# Side-chain changes in a nanobody against a DUF4258 protein

The target is a DUF4258 domain-containing protein from Rhodospirillales.

Target sequence: MYEDEAETIRTMMRARARIIYSKHADRERMPEREITDRDVRTVLETCLEITQIRENDQGPVWSVEGHDLDGRRLRICVAVKARRNIVIVVTTIELK

Starting nanobody, numbered sequentially rather than by an antibody scheme: EVQLVESGGGLVQAGGSLRLSCVASGIITRRDILAWYRQPPGNERDWVATIVVKAIEYADSVKGRFTVSRDNAKNTLYLQMNSLEPEDTATYYCWDYNRKIWGQGTLVTVSS

The predicted pose of the binder on its target:
Amino acid sequence: MYEDEAETIRTMMRARARIIYSKHADRERMPEREITDRDVRTVLETCLEITQIRENDQGPVWSVEGHDLDGRRLRICVAVKARRNIVIVVTTIELK
Amino acid sequence: EVQLVESGGGLVQAGGSLRLSCVASGIITRRDILAWYRQPPGNERDWVATIVVKAIEYADSVKGRFTVSRDNAKNTLYLQMNSLEPEDTATYYCWDYNRKIWGQGTLVTVSS
């Protein structure tokens, strides 16, 4: 359970964080699964939990999980940039 | 109205240390996005560090030498500056991202 990281995401979203989508998320995963910007914002704003933090060559990536407005369970993998209150969406995953 | 007041600046020799404080007139919570900036004489204001809950980012030029912390009970944001260099000479400001307010600044002068 990564409660401090979950509170970080919620804090950034309350402060109207800018969301930037990777090409992979925007051009492949989101259309493939019919996931919209609104779905992503809903999951990030509520940030039900963070299930994993993994390190890649560009820094840590946080797996945010929650439900969209239609009740789908989504995993939104993000990198955070605190300086400019930016959340970068690396990929999106529909869960069962 | 919330106001931010920096203190702790002064003259220090290269290699020395200083701790800056930024005291808020209102309650600083772990839910605020807080930052330190600095303005070298005759230059633009440069970012130093930002803290969001426990997530902290530092400018490359200060990483490993400067440490940000906060004490919410005292409504205070701190900047611990170690291994100071003449290039660290600047007026240091705290910034509250949520309220969009700056402090008045505190001058740090690092002599060779």

All structures and outcomes here are computed predictions, and none was checked by experiment.

## CDR2 at the target loop

The first variant made the change E57Q in CDR2 of the starting nanobody, which served as the initial reference. Glu57 lay against the target's Lys81 and Ala82 and hydrogen-bonded to the backbone of Ala82 and Arg83. The variant ranked far lower and was dropped. No reliable binding mode emerged. Glutamine has nearly the shape of glutamate, so the likely loss was the charged carboxylate, a strong acceptor for backbone NH groups and a good match for this basic loop.

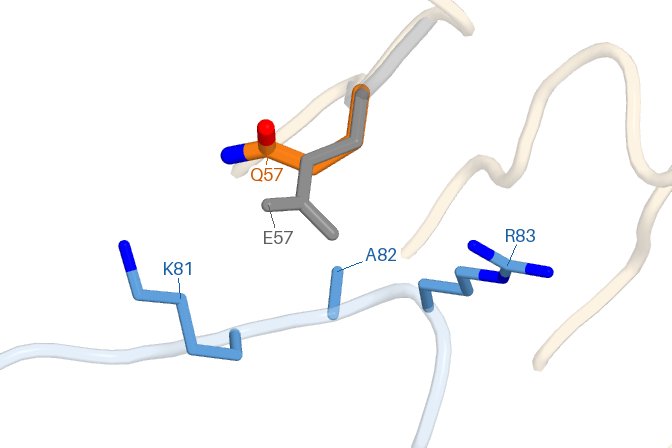
E57Q laid onto the reference pose beside Lys81, Ala82 and Arg83, with the old side chain gray, the new one orange and target residues blue. The close-ups each come from a single predicted structure, whose polar contacts are dashed; the text counts only contacts that most of the models share.

## CDR1 and CDR3 along the target helix

D32S replaced a CDR1 aspartate that had no consistent contact with the target. The change was predicted to be advantageous, and this variant became the reference. Ser32 only grazed the target's Thr11, too little to explain the gain. Removing a negative charge near a helix that carries Asp4 and Glu7 may have helped.

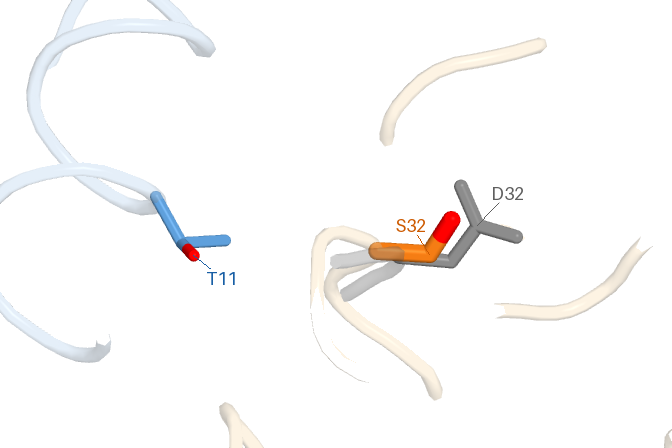
D32S with the target's Thr11.

Next, R31K in CDR1 was paired with N98Q in CDR3. In the reference, Arg31 sat near the like charge of the target's Arg14, and Asn98 brushed the target's Ala15. The pair ranked higher, and both changes were carried forward. Lys31 packed against Glu7 and formed a salt bridge with it, though it remained near Arg14, while Gln98 lightly touched Thr11 and Ala15. The binder's Val52 traded Thr8 for Met12, and its Ile33 left Asn85. The salt bridge is a plausible contributor, but neither change was tested alone.

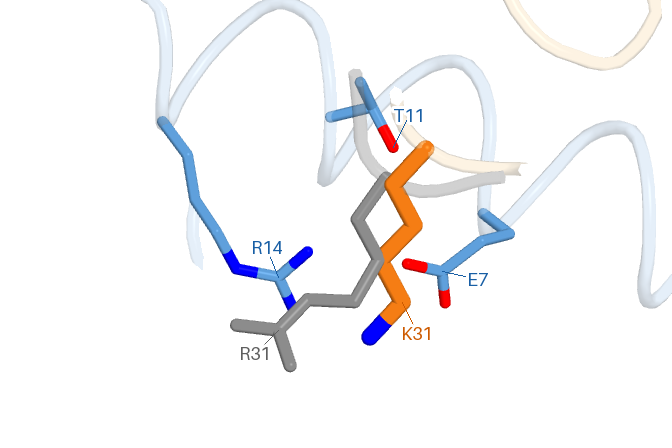
R31K with the target's Glu7, Thr11 and Arg14.

## CDR2 between the helix and the strands

V53G and E57K altered two CDR2 contacts at once. Val53 rested on Asp4, Glu7 and Thr8 of the target helix, and Glu57 bonded to the backbone of Ala82 and Arg83. Together they were predicted to weaken binding greatly, and the reference stayed. The complex could not be modelled with confidence. Glycine removes the packing side chain, and lysine brings a positive charge to a basic loop, so either could have been responsible.

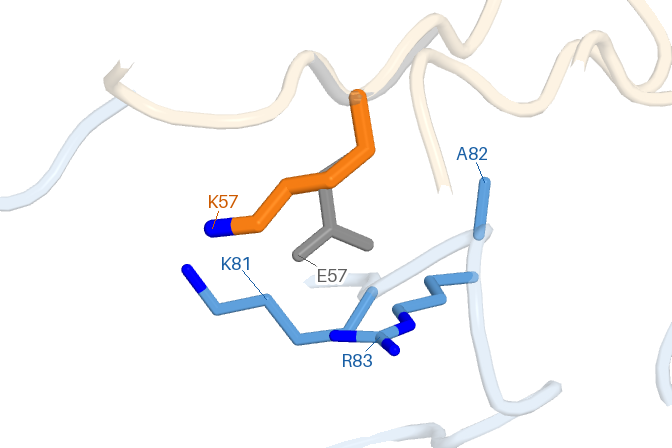
E57K laid onto the reference pose, with the target's Lys81, Ala82 and Arg83.

K54R exchanged one basic residue for another. Lys54 packed against the target's Asp4 and Glu5, and its backbone hydrogen-bonded to Thr8. This variant ranked far below the reference. It had no dependable docked position, although the charge was preserved. The site may suit the slender lysine chain better than arginine's broad, flat guanidinium group.

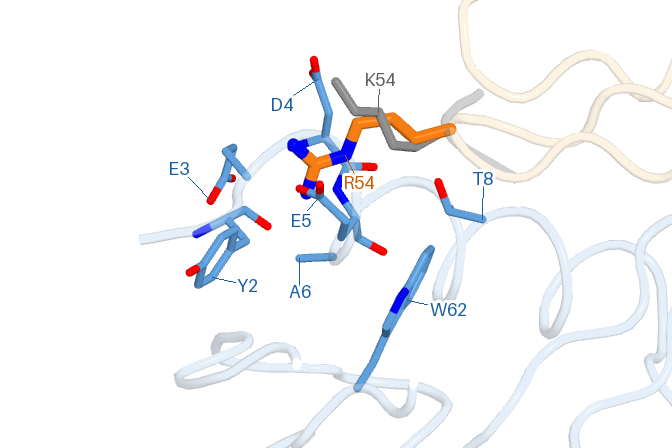
K54R laid onto the reference pose, with target residues including Asp4, Glu5, Thr8 and Trp62.

One position along, A55P replaced an alanine that made only glancing contact with the target's Thr8, Trp62, Val80 and Ala82. The change was predicted to be severely damaging and was not kept. The nanobody's placement became uncertain. Proline restricts the backbone and lacks an amide hydrogen, so it may have distorted the CDR2 turn that presents the neighboring side chains.

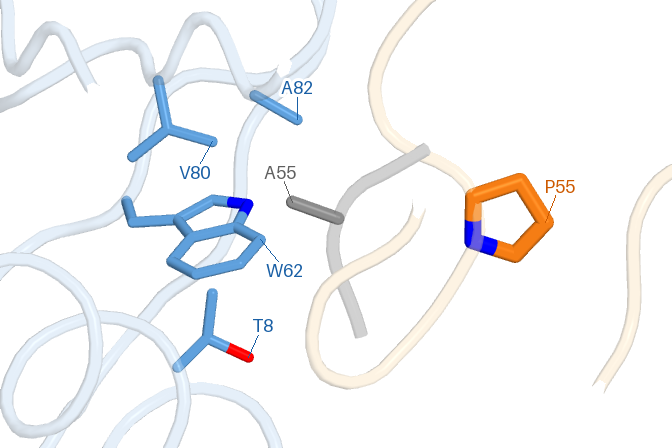
A55P laid onto the reference pose, with the target's Thr8, Trp62, Val80 and Ala82.

V53Q put a longer, polar side chain in place of the valine lying on the target's Asp4, Glu7 and Thr8. It ranked much lower, leaving the reference unchanged. No convincing complex was obtained. A compact, branched valine can fit against the carbon atoms of these polar residues, a fit that flexible glutamine probably could not reproduce.

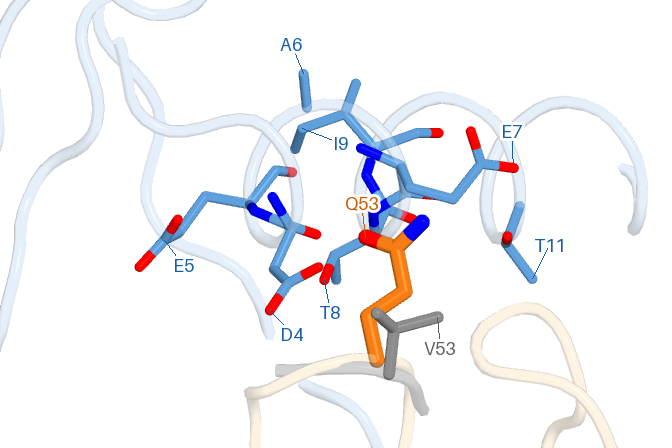
V53Q laid onto the reference pose, with target residues including Asp4, Glu7 and Thr8.

Another variant combined R30N in CDR1 with V53N. Arg30 formed a salt bridge with the target's Asp4, and Val53 covered Asp4, Glu7 and Thr8. The combination was predicted to weaken binding sharply and was set aside. It gave no trustworthy binding mode. One change removed a complementary charge and the other made a nonpolar contact polar, but their effects could not be separated.

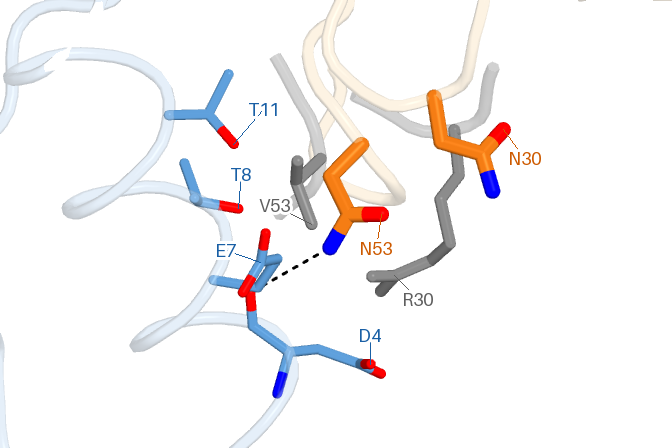
V53N and R30N with the target's Asp4, Glu7, Thr8 and Thr11.

T50M and K54F introduced two hydrophobic side chains into CDR2. Thr50 packed against the target's Ala82 and Arg83, while Lys54 lay along Asp4 and Glu5, with a backbone hydrogen bond to Thr8. The variant fell far down the ranking, and neither change was retained. Its docking was unresolved. Methionine may have crowded the target loop, and phenylalanine offered no charge to the acidic end of the helix.

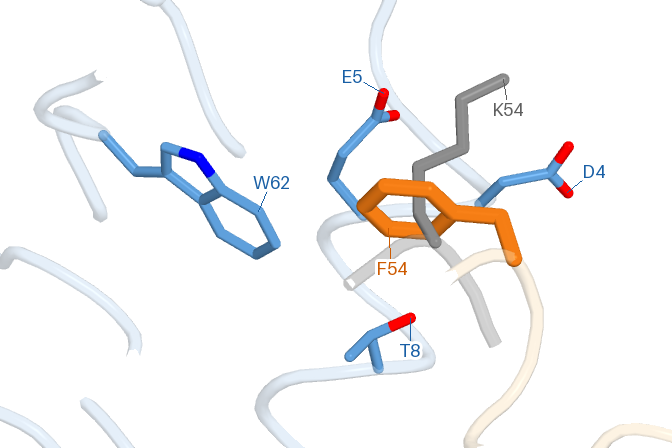
K54F with the target's Asp4, Glu5, Thr8 and Trp62.

K54Y, made alone, placed a ring with a hydroxyl group where Lys54 met the target's Asp4, Glu5 and Thr8. This was predicted to be highly damaging, so Lys54 remained. Again the model found no secure arrangement. With arginine and tyrosine each ranking far lower on their own, the position seemed to need lysine's narrow shape, probably along with its charge.

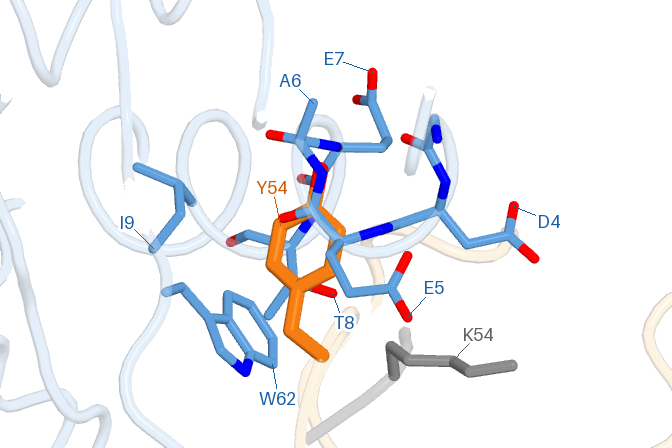
K54Y laid onto the reference pose, with target residues including Asp4, Glu5, Thr8 and Trp62.

A55Y put the same aromatic residue at the adjacent position, where the alanine just reached the target's Thr8, Trp62, Val80 and Ala82. The change was predicted to strengthen binding, and the variant became the new reference. Tyr55 packed against Trp62, Val80 and Ala82 and hydrogen-bonded to the backbone of Val80. The ring apparently filled a nonpolar patch that alanine had left largely uncovered, without the backbone restriction of proline.

Other binder residues shifted as well. Lys54 gained a salt bridge with Asp4, Ile33 settled on Thr11, and Val52 moved from Met12 and Ala82 to Thr8, while Thr50 lost contact with Arg83.

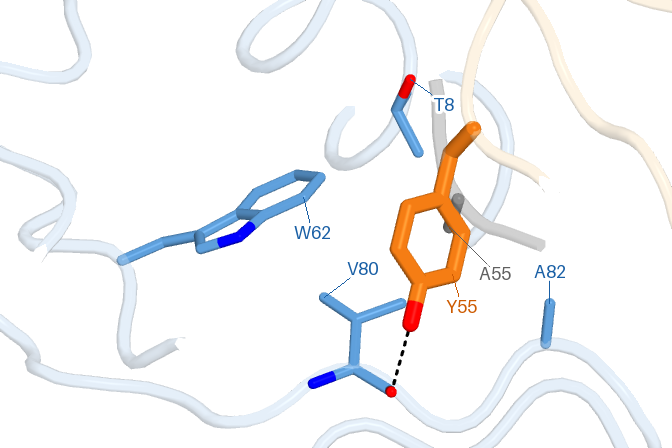
A55Y with the target's Thr8, Trp62, Val80 and Ala82.

V52I and Y55I then placed isoleucine at two CDR2 positions. Val52 rested on the target's Thr8 and Thr11, and Tyr55 covered Trp62, Val80 and Ala82 while bonding to the Val80 backbone. The pair ranked lower and was discarded. Ile52 added contacts with Met12 and Ala82, and the binder's Glu57 also packed on Ala82. Ile55 kept Trp62 but lay toward Glu5 and Thr8, losing Val80, Ala82 and the hydrogen bond. The salt bridge from Lys54 to Asp4 disappeared too. These losses probably outweighed the added packing, though the pairing left the effect of Ile52 itself unknown.

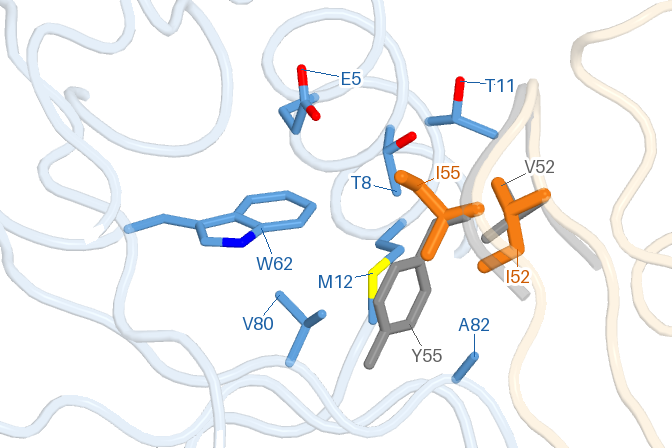
Y55I and V52I with the target's Glu5, Thr8, Thr11, Met12, Trp62, Val80 and Ala82.

## CDR1 and CDR2 around the acidic patch

T29S removed a methyl group from a CDR1 residue with no lasting target contact. It was predicted to be tolerated, with essentially no change in rank, and the reference kept Thr29. Ser29 likewise stayed clear of the target, which probably explains the neutral result.

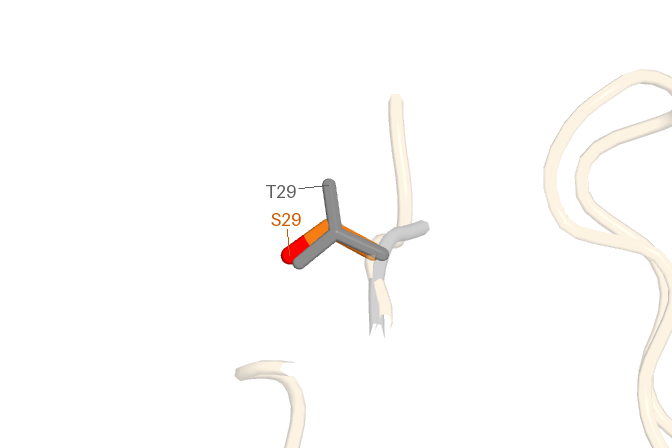
T29S, with no target residue close enough to be drawn.

K31Y replaced the lysine that both packed against the target's Glu7 and formed a salt bridge with it. The variant ranked about level with the reference and was not adopted. Tyr31 preserved the packing without the salt bridge. The binder's Tyr55 gained contact with Thr8 but lost its hydrogen bond to Val80. Neither polar interaction therefore looked indispensable, and packing on Glu7 may be enough at position 31.

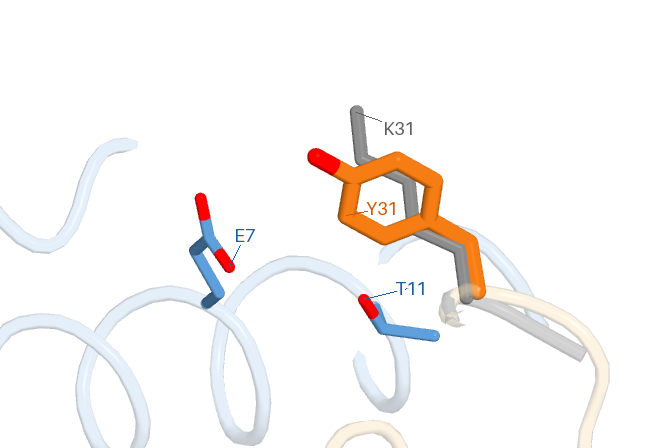
K31Y with the target's Glu7 and Thr11.

R30P and K54P replaced two basic residues with proline. Arg30 formed salt bridges with the target's Asp4 and Glu7, while Lys54 packed on Asp4 and paired with its charge. Predicted binding was much weaker, and the reference stood. Pro30 made no consistent contact, and Pro54 kept only the packing on Asp4. The binder's Val53 lost Asp4, Glu7 and Thr8 altogether. Thr50 regained Arg83, and Val52 gained Met12 and a backbone hydrogen bond to Thr8, but these evidently did not compensate. Lost charge pairing and altered loop shape could both have contributed.

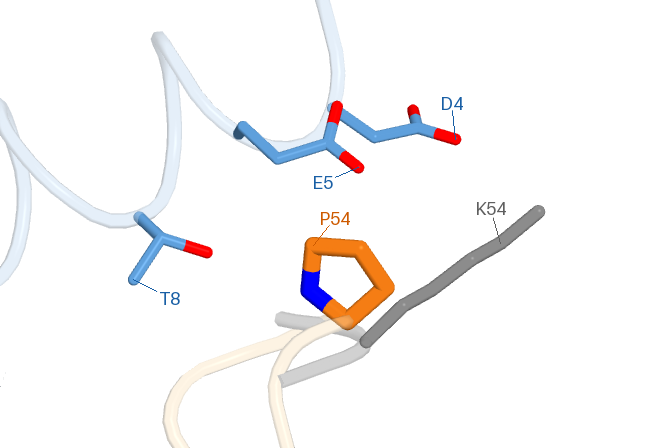
K54P with the target's Asp4, Glu5 and Thr8.

I33V and V52S trimmed two side chains facing the target helix. Ile33 packed on Thr11, and Val52 on Thr8 and Thr11. This variant ranked far lower and went no further. No well-defined complex was predicted. Shrinking both residues, and making one polar, probably removed too much nonpolar surface from around Thr11, although either change might have dominated.

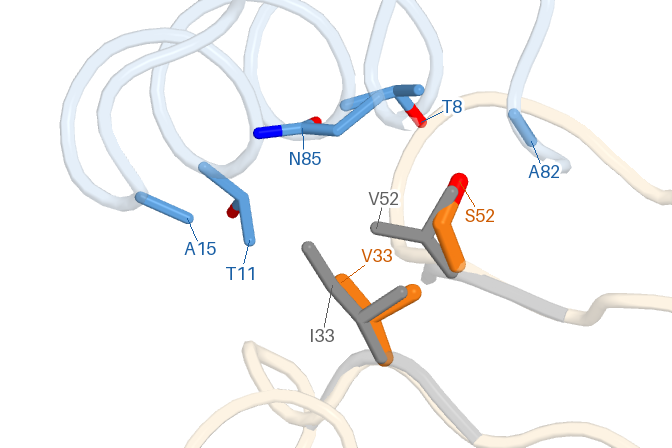
I33V and V52S laid onto the reference pose, with the target's Thr8, Thr11, Ala15, Ala82 and Asn85.

I56T changed a CDR2 residue that sat between two contact positions but did not steadily touch the target itself. The ranking hardly moved, and Ile56 was retained. Thr56 also made no regular contact, while the binder's Tyr55 picked up Thr8 and its Glu57 packed on Ala82. Threonine, branched like isoleucine, presumably supported a similar backbone shape.

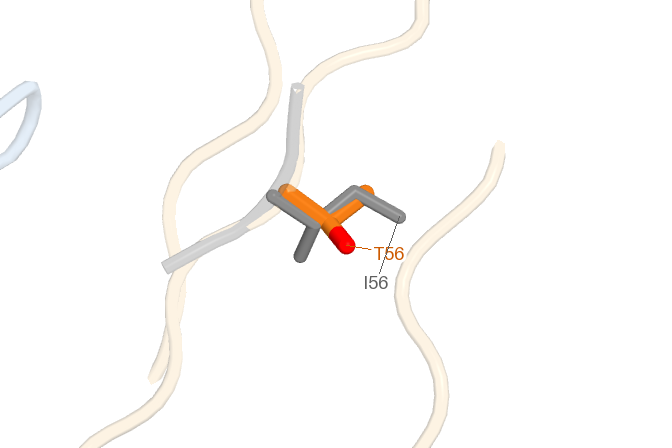
I56T, with no target residue close enough to be drawn.

V53Y brought a large ring to the place where valine met the target's Asp4, Glu7 and Thr8. The change was predicted to weaken binding and was not carried forward. Tyr53 still packed on Asp4 and Glu7 but lost Thr8. Three CDR1 contacts went as well: the salt bridges from Arg30 to Asp4 and from Lys31 to Glu7, and the packing of Ile33 on Thr11. New packing by Tyr55 on Thr8, Glu57 on Ala82 and Gln98 on Ala15 did not offset this. The ring may have wedged CDR1 away from the helix, consistent with a site best fitted by compact valine.

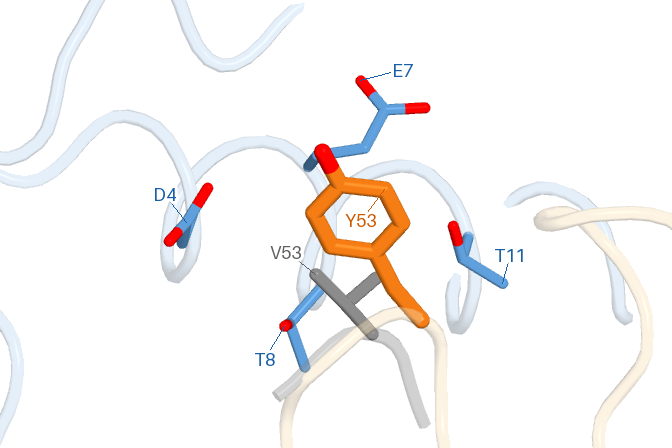
V53Y with the target's Asp4, Glu7, Thr8 and Thr11.

## The complete interface

The best design was the reference established by A55Y, which also carried D32S, R31K and N98Q. It ranked far above the starting nanobody, and its interface was predicted with confidence.

Final sequence: EVQLVESGGGLVQAGGSLRLSCVASGIITRKSILAWYRQPPGNERDWVATIVVKYIEYADSVKGRFTVSRDNAKNTLYLQMNSLEPEDTATYYCWDYQRKIWGQGTLVTVSS

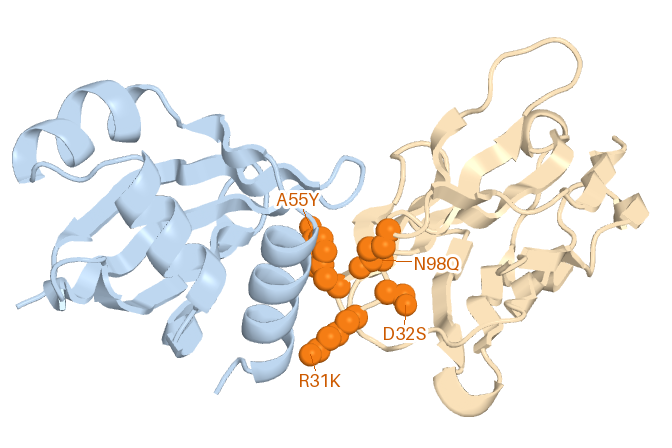
The whole final complex, with the target pale blue, the binder pale orange and the side chains that differ from the start shown as orange spheres.

Against this target, the predictions favor a binder led by CDR2 that spans the helix, the strands and the adjoining loop. The acidic Asp4 and Glu7 of the helix are met by the binder's Arg30, Lys31 and Lys54. Position 54 specifically favors lysine, whereas position 31 also accepts tyrosine. Compact nonpolar side chains at 33, 52 and 53 cover the helix from Asp4 to Thr11, and serine is preferred to aspartate at 32.

On the target's Trp62, Val80 and Ala82, the predictions favor tyrosine at binder position 55. The backbone of Ala82 and Arg83 calls for a carboxylate, supplied by Glu57. The binder's Trp47 on Arg83, Thr50 on Ala82, and Tyr97 on Ala15 and Asn85 complete the interface, though none was varied alone. Positions 29 and 56 allow at least modest substitutions.

The predictions argue against removing the charge at 57, replacing Lys54 even with arginine, putting a polar or bulky residue at 53, introducing proline at 55, and shrinking 33 and 52 together.